Side-chain recognition between a minibinder and TrmO

The target is TrmO, a tRNA (N6-threonylcarbamoyladenosine(37)-N6)-methyltransferase from the PVC group of bacteria. Its site is built mostly of loops, with a few strand and helix residues, and mixes aromatic rings and prolines with charged side chains.

The target sequence, which may be one domain of the protein, is: MYYLFPIGKVEITTNTTPRIRIYDTYKDGLLGLENWSHIYVIWWFDANDTPERRSRLQVHPMGNTNNPLTGVFACRSPVRPNLIGLTICKVEKVDPPYIYIDKIDAWPETPVLDIKPVTKRETNLEVHGPVWEPRHRDNPTPQTNKLGTLHQ

The starting binder, a 93-residue helical minibinder, is: EEMSFYEAQWNFYEYAEYYGLEKELEKEKLKMQAILQAALENGDYEKAYKKIVKRAKKFIKLVEKYDKKIAKKAFKNFKKALKKRLKELKKKQ

Predicted structure:
Amino acid sequence: MYYLFPIGKVEITTNTTPRIRIYDTYKDGLLGLENWSHIYVIWWFDANDTPERRSRLQVHPMGNTNNPLTGVFACRSPVRPNLIGLTICKVEKVDPPYIYIDKIDAWPETPVLDIKPVTKRETNLEVHGPVWEPRHRDNPTPQTNKLGTLHQ
Amino acid sequence: EEMSFYEAQWNFYEYAEYYGLEKELEKEKLKMQAILQAALENGDYEKAYKKIVKRAKKFIKLVEKYDKKIAKKAFKNFKKALKKRLKELKKKQ
């Protein structure tokens, strides 16, 4: 049996700066993190922890039934067997027990499970994806006339 | 079949990514996140609901330019999921 537990949580400061608070038990794990420009933040979709959501294996991406039915591992669905969220964040400052970051899609009180640095190996990858995936932000023009939004 | 807060947010994030509205969503998202943090500190979840919905509406109006029916549905689902999420967080206080 394997299990995960939170090492911290997402917060926003009074001057609207996002940060991750690492619980005191784990704060010594931050030693040296200031030497990295970017980190993976591994977090938990805590509101989705139900048998129904954890057993879902296929969705239409972005809730658009015009997109092909796709496995949850082939998209970023928040419904999935292990409710792991994954975000790359720019590190603005490390001031234990806090990591100050540029932005994160998780909101205050969201559990954080782990932190890992982003290495140059990731930045050297040439990545491709399916045609329905809107990975090309440089030209934000709709791909077809019949595209809709994601639906569950 | 109520959407969770994360499922409702996924509609916003995917929609923003699809239509090139990421910067607009990030601006409103940061403000909405800050409003939630303030509610965690001061206990006024009813005020937080109203303010977050107002911010979300600004993003939804941009989405309406592409698909009004889906934007209306996404907004309805977000409001319902947000209300549920705020009740859950209030009970943990």

All structures and binding outcomes here are computed predictions, not laboratory measurements. Each design alters the parent sequence, the best found so far, and its changes carry forward only if predicted binding improves.

The first design, Y15H, replaces a helix 1 tyrosine that has no steady target contact. Against the parent sequence, it likely ties on predicted binding. Histidine finds no partner either, which may explain the tie.

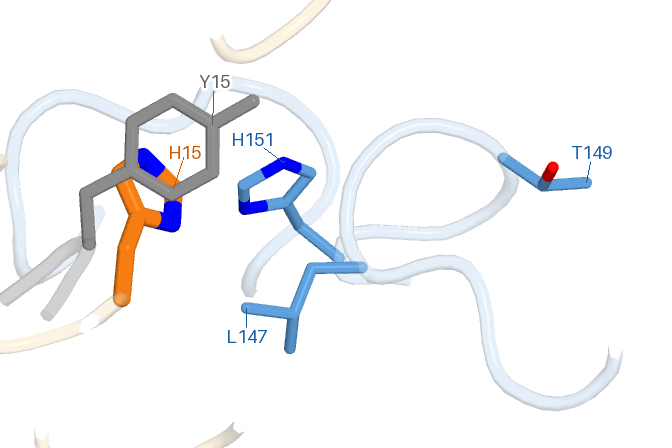
Y15H is shown with target L147, T149 and H151, with the old side chain gray, the new one orange and target residues blue. Each close-up shows one of several predicted models, with close polar atoms joined by dashes; the description keeps to bonds found in a majority of the models.

A34S changes a helix 2 alanine resting on target T16. It probably makes no difference to modelled binding. Serine keeps the contact, suggesting that either small side chain fits.

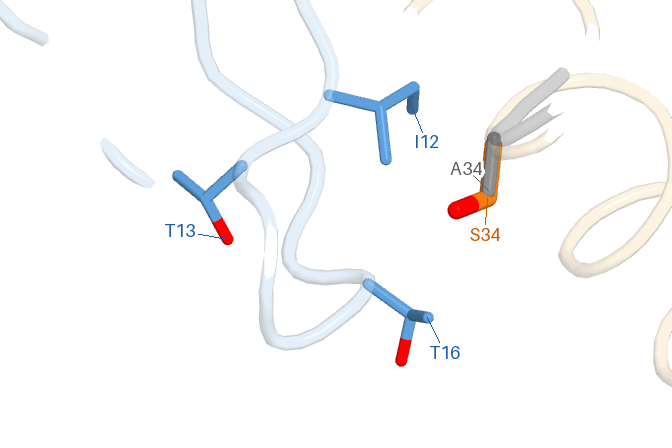
A34S is shown with target I12, T13 and T16.

G20M/E22F changes a loop glycine and a helix 2 glutamate, neither in steady contact with the target. The prediction: a worse binder. The new side chains also lack partners, so their contacts do not explain the loss.

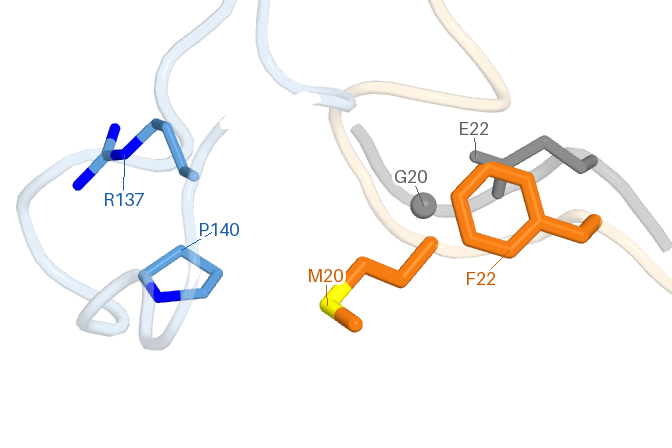
G20M/E22F is shown with target R137 and P140.

Y15M/Y18F replaces two helix 1 tyrosines, of which only Y18 lies against the target, at P134 and L147. The pair is worth a look, because it is predicted to improve binding, and it enters the parent sequence. M15 has no steady contact and F18 only grazes target P142, leaving the gain unexplained.

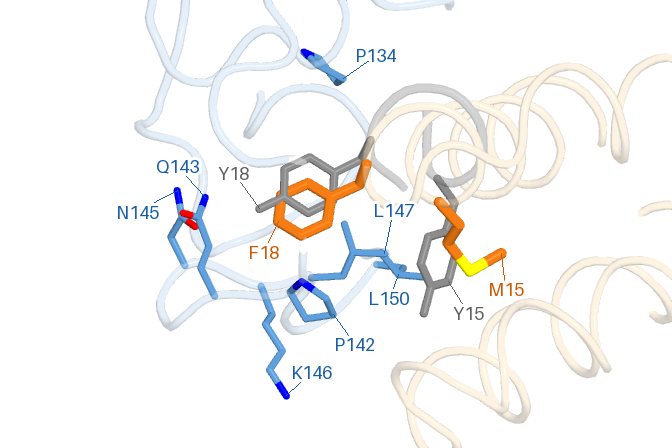
Y15M/Y18F is shown with target P134, P142 and L147.

W10H/K29L changes a helix 1 tryptophan lying across target P61, M62 and R76 to P78, and a helix 2 lysine brushing target I104, D105 and W107. It leaves the binder weaker in prediction. L29 meets target W107, but H10 retains only target P78, so histidine may have too little reach.

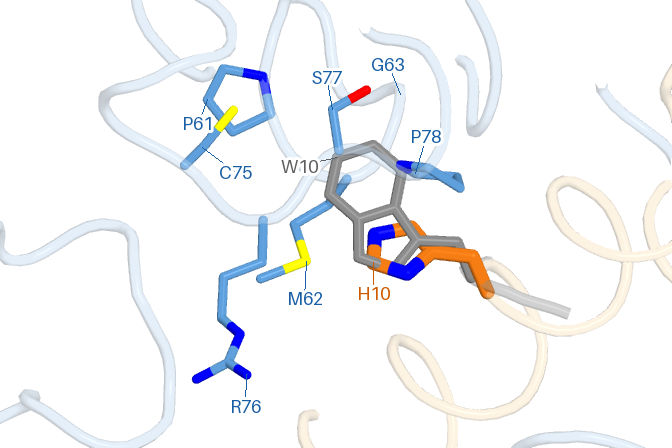
W10H is shown with target P61, M62, R76, S77 and P78.

K29Y/M32I changes the same lysine and a helix 2 methionine that rests on target W107. The variant shows far poorer predicted binding. Y29 meets target D105, I32 loses contact, and the binder shifts, with its Q33 and I52 also leaving W107. Disrupted packing around that ring is a likely cause, though neither change is isolated.

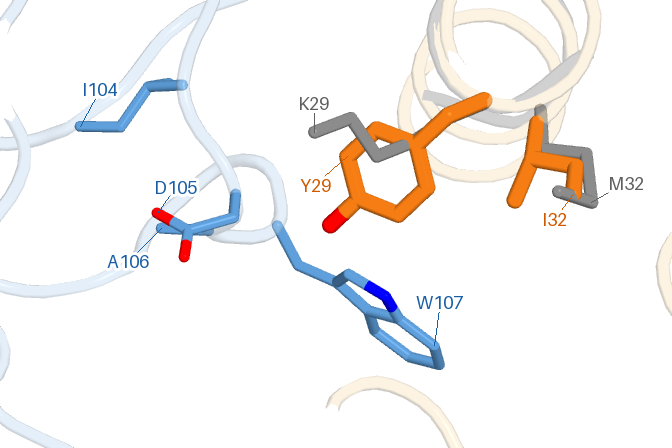
K29Y/M32I is shown with target I104 through W107.

In F5Y/E22R/K73P/R85S, the original F5 touches target W107 and R85 forms a salt bridge with target D46, while the others lack partners. Against the parent sequence, it is expected to lose heavily on binding. Y5 stays on W107, and S85 hydrogen-bonds to that residue. The lost salt bridge or a proline distorting helix 4 could be responsible.

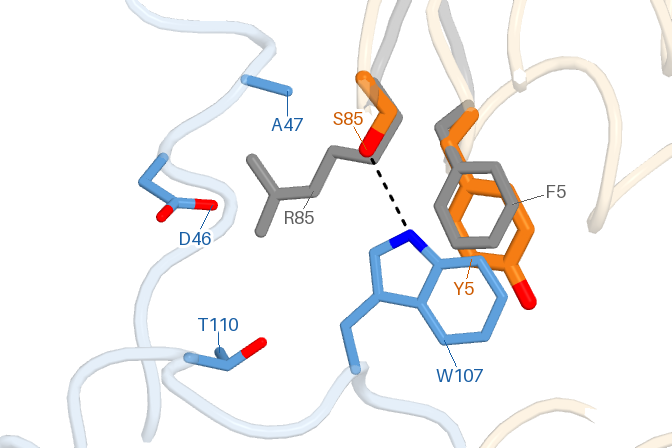
F5Y and R85S are shown with target D46, A47 and W107.

Y6G/G20P/L36Q/N77K alters two positions away from the target and two on it. Y6 lies against target W43, F45, A47, N48 and P78 and hydrogen-bonds to D46, while L36 covers target W107 and P108. The set is predicted to impair binding severely. G6 keeps only glancing contact, and Q36 touches W107 and bonds to the P108 backbone. Stripping the side chain from position 6 may empty that patch and loosen helix 1, though the other changes could contribute.

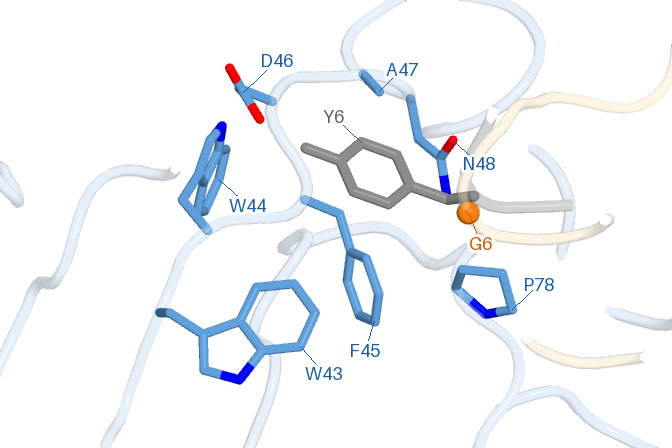
Y6G is shown with target W43, F45, D46 and P78.

I52V shortens a helix 3 isoleucine that touches target W107. The computed result: a worse binder. Valine no longer reaches the ring, suggesting that even one carbon of hydrophobic cover matters here.

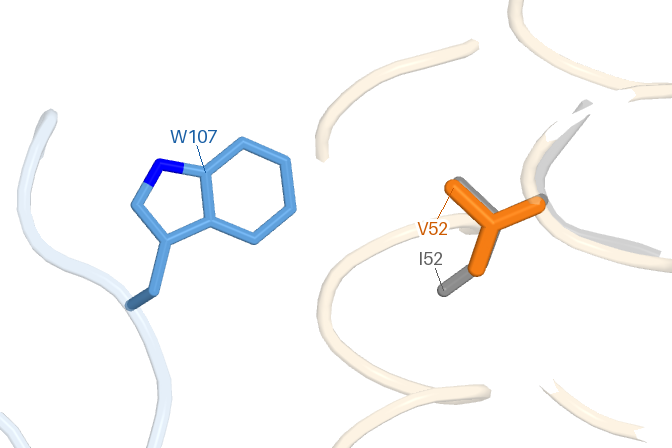
I52V is shown with target W107.

E88D shortens a helix 4 glutamate that skims target A47. It merits a look because it is not expected to move binding. Aspartate makes no steady contact, so the original touch probably contributes little.

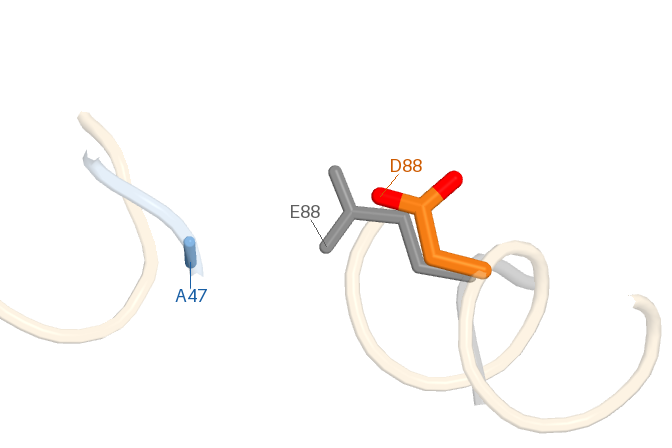
E88D is shown with target A47.

E7K/N11L alters helix 1, where E7 pairs with target R53 and touches V79, and N11 bonds to the backbone of target M62. It leaves a weaker predicted binder. Those interactions vanish, as K7 brushes target Q152 and L11 settles on target T149 and L150. A positive charge near R53 and the lost hydrogen bond are both plausible costs.

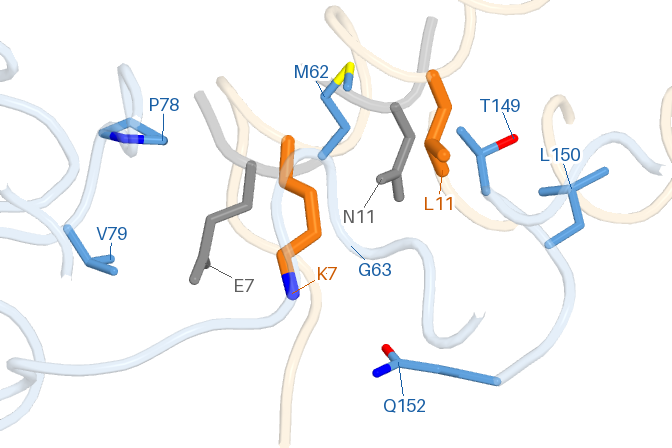
E7K/N11L is shown with target M62, V79, T149, L150 and Q152.

L36I replaces the helix 2 leucine on target W107 and P108 with its isomer. The variant shows poorer modelled binding. Isoleucine keeps both partners, but binder I52 loses W107, so the different branching may disturb neighboring packing.

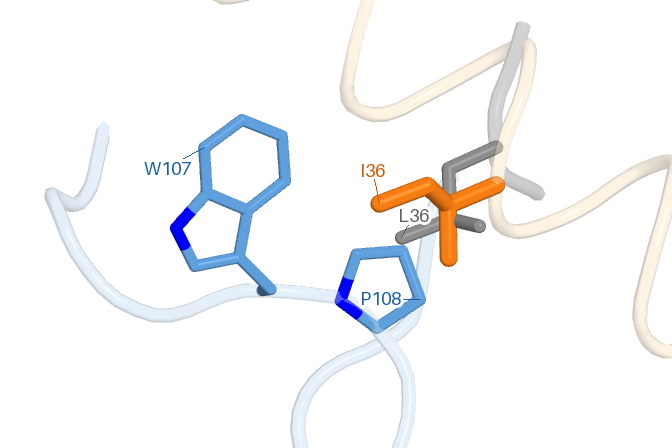
L36I is shown with target W107 and P108.

Y19E/E22P changes a helix 1 tyrosine lying on target P142 and a helix 2 glutamate with no partner. Against the parent sequence, it loses on predicted binding by a wide margin. E19 makes no steady contact, and the binder shifts on the target. The loss of ring packing, backbone strain from the new proline, or both may be to blame.

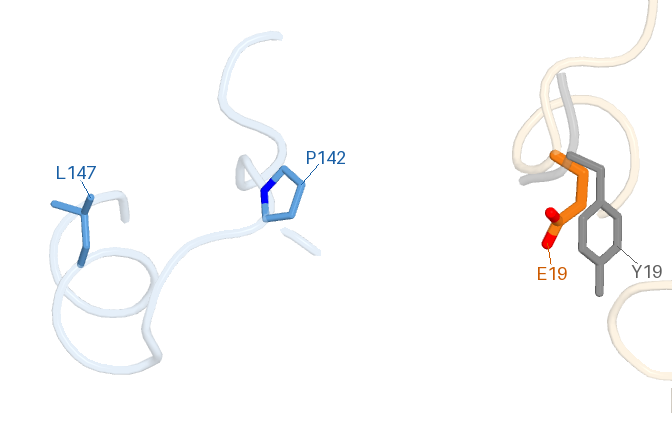
Y19E is shown with target P142 and L147.

Y6D/F18Y/E26D/K29L spans helices 1 and 2. Y6 occupies the patch around target F45, F18 grazes target P142, E26 rests on target K103, and K29 skims target I104, D105 and W107. The combination is predicted to improve binding, and it becomes the parent sequence. D6 hydrogen-bonds to the backbone of target D46, A47 and N48, which may outweigh the like charge of D46. L29 lays a hydrophobic side chain against W107, D26 keeps K103, and the restored Y18 makes only light contact. No single change can be credited.

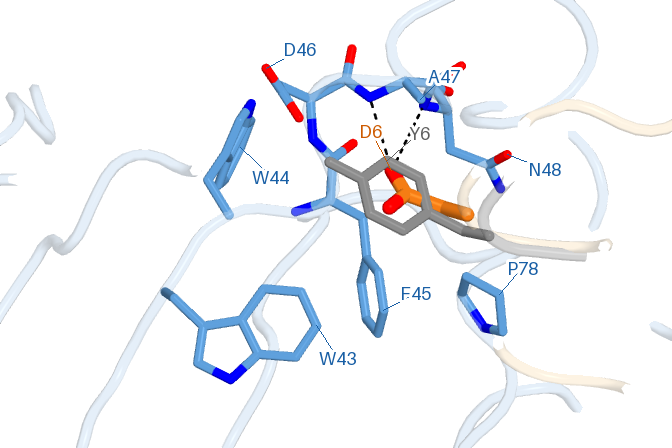
Y6D is shown with target F45, D46, A47, N48 and P78.

Y13K replaces a helix 1 tyrosine that scarcely reaches target D105. The prediction: a better binder, and the new parent sequence. Lysine lies against D105 and forms a salt bridge with it, so complementary charge is the likely reason.

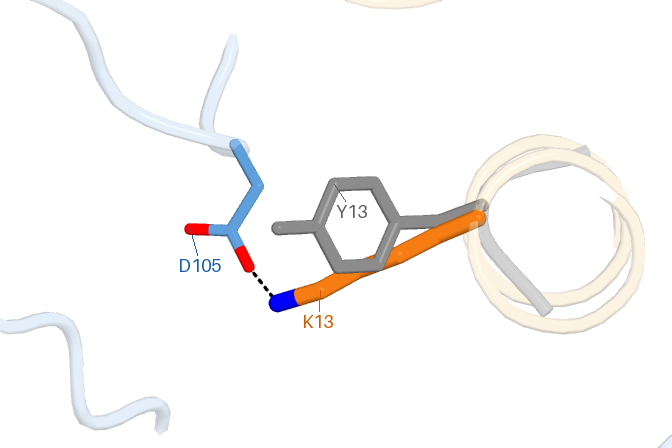
Y13K is shown with target D105.

Y19M/F78D replaces the tyrosine now on target P140 and a helix 4 phenylalanine on target W107. It deserves a look because it is predicted to impair binding. Neither new residue holds a contact. Both rings may matter, and aspartate seems ill suited to the hydrophobic cluster around W107.

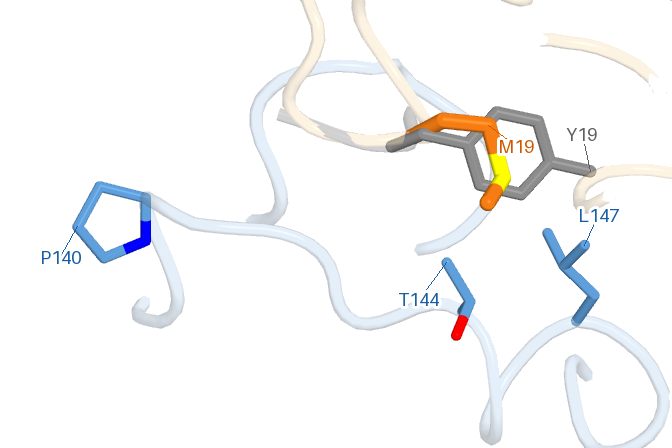
Y19M is shown with target P140, T144 and L147.

E7N/W10K changes the glutamate engaging target N48, R53 and V79 and the tryptophan on target F45, R76 and P78. It leaves an equally good predicted binder, so the parent sequence stands. N7 keeps the hydrogen bond to N48, while K10 lies along R76 and P78 and bonds to the R76 backbone, perhaps offsetting the lost ring and salt bridge.

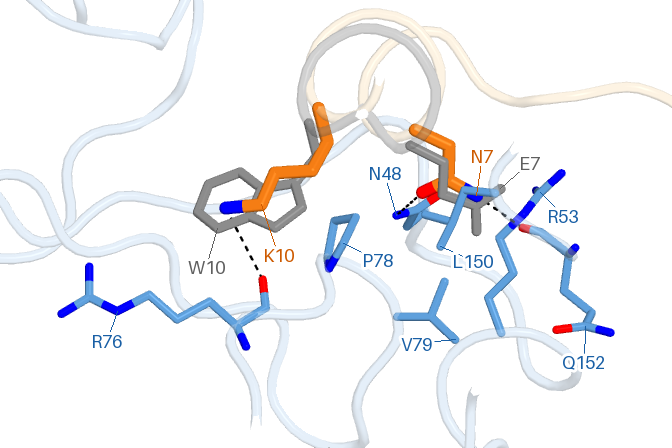
E7N/W10K is shown with target N48, R53, R76 and P78.

The best design carries Y6D/Y13K/Y15M/E26D/K29L. Its interface is modelled with confidence, and its predicted binding is far better than that of the starting binder.

Its sequence is: EEMSFDEAQWNFKEMAEYYGLEKELDKELLKMQAILQAALENGDYEKAYKKIVKRAKKFIKLVEKYDKKIAKKAFKNFKKALKKRLKELKKKQ

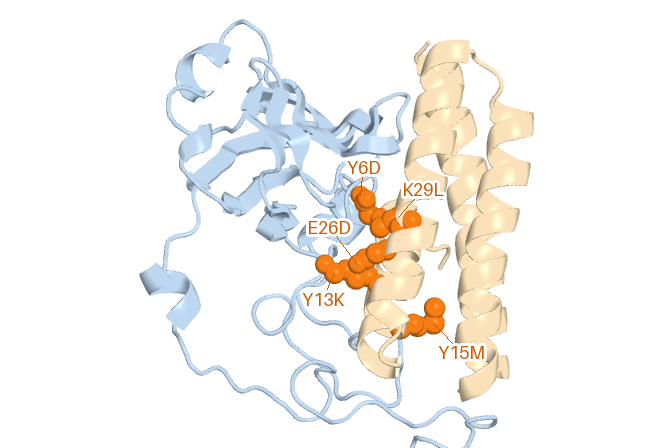
The final complex is shown with the target pale blue, the binder pale orange and side chains that differ from the start as orange spheres.

The predictions favor, above all, a close hydrophobic enclosure of target W107, supplied by binder F5, L29, M32, L36, I52 and F78. Shape counts here, since even valine at 52 or isoleucine at 36 weakens predicted binding. Around this center they favor matched polar groups, most clearly a lysine at 13 facing target D105. The best design also bonds to the target backbone through D6, Q33 and Q37 and pairs R85 with target D46, though none of these is tested alone.

Binder position 7 appears to suit a hydrogen-bonding partner for target N48, and position 10 a side chain long enough to reach target R76 and P78, while positions 34 and 88 tolerate conservative changes. On the less certain evidence of combined changes, the predictions disfavor glycine at 6, lysine at 7, loss of the aromatic rings at 19 and 78, and proline within the helices.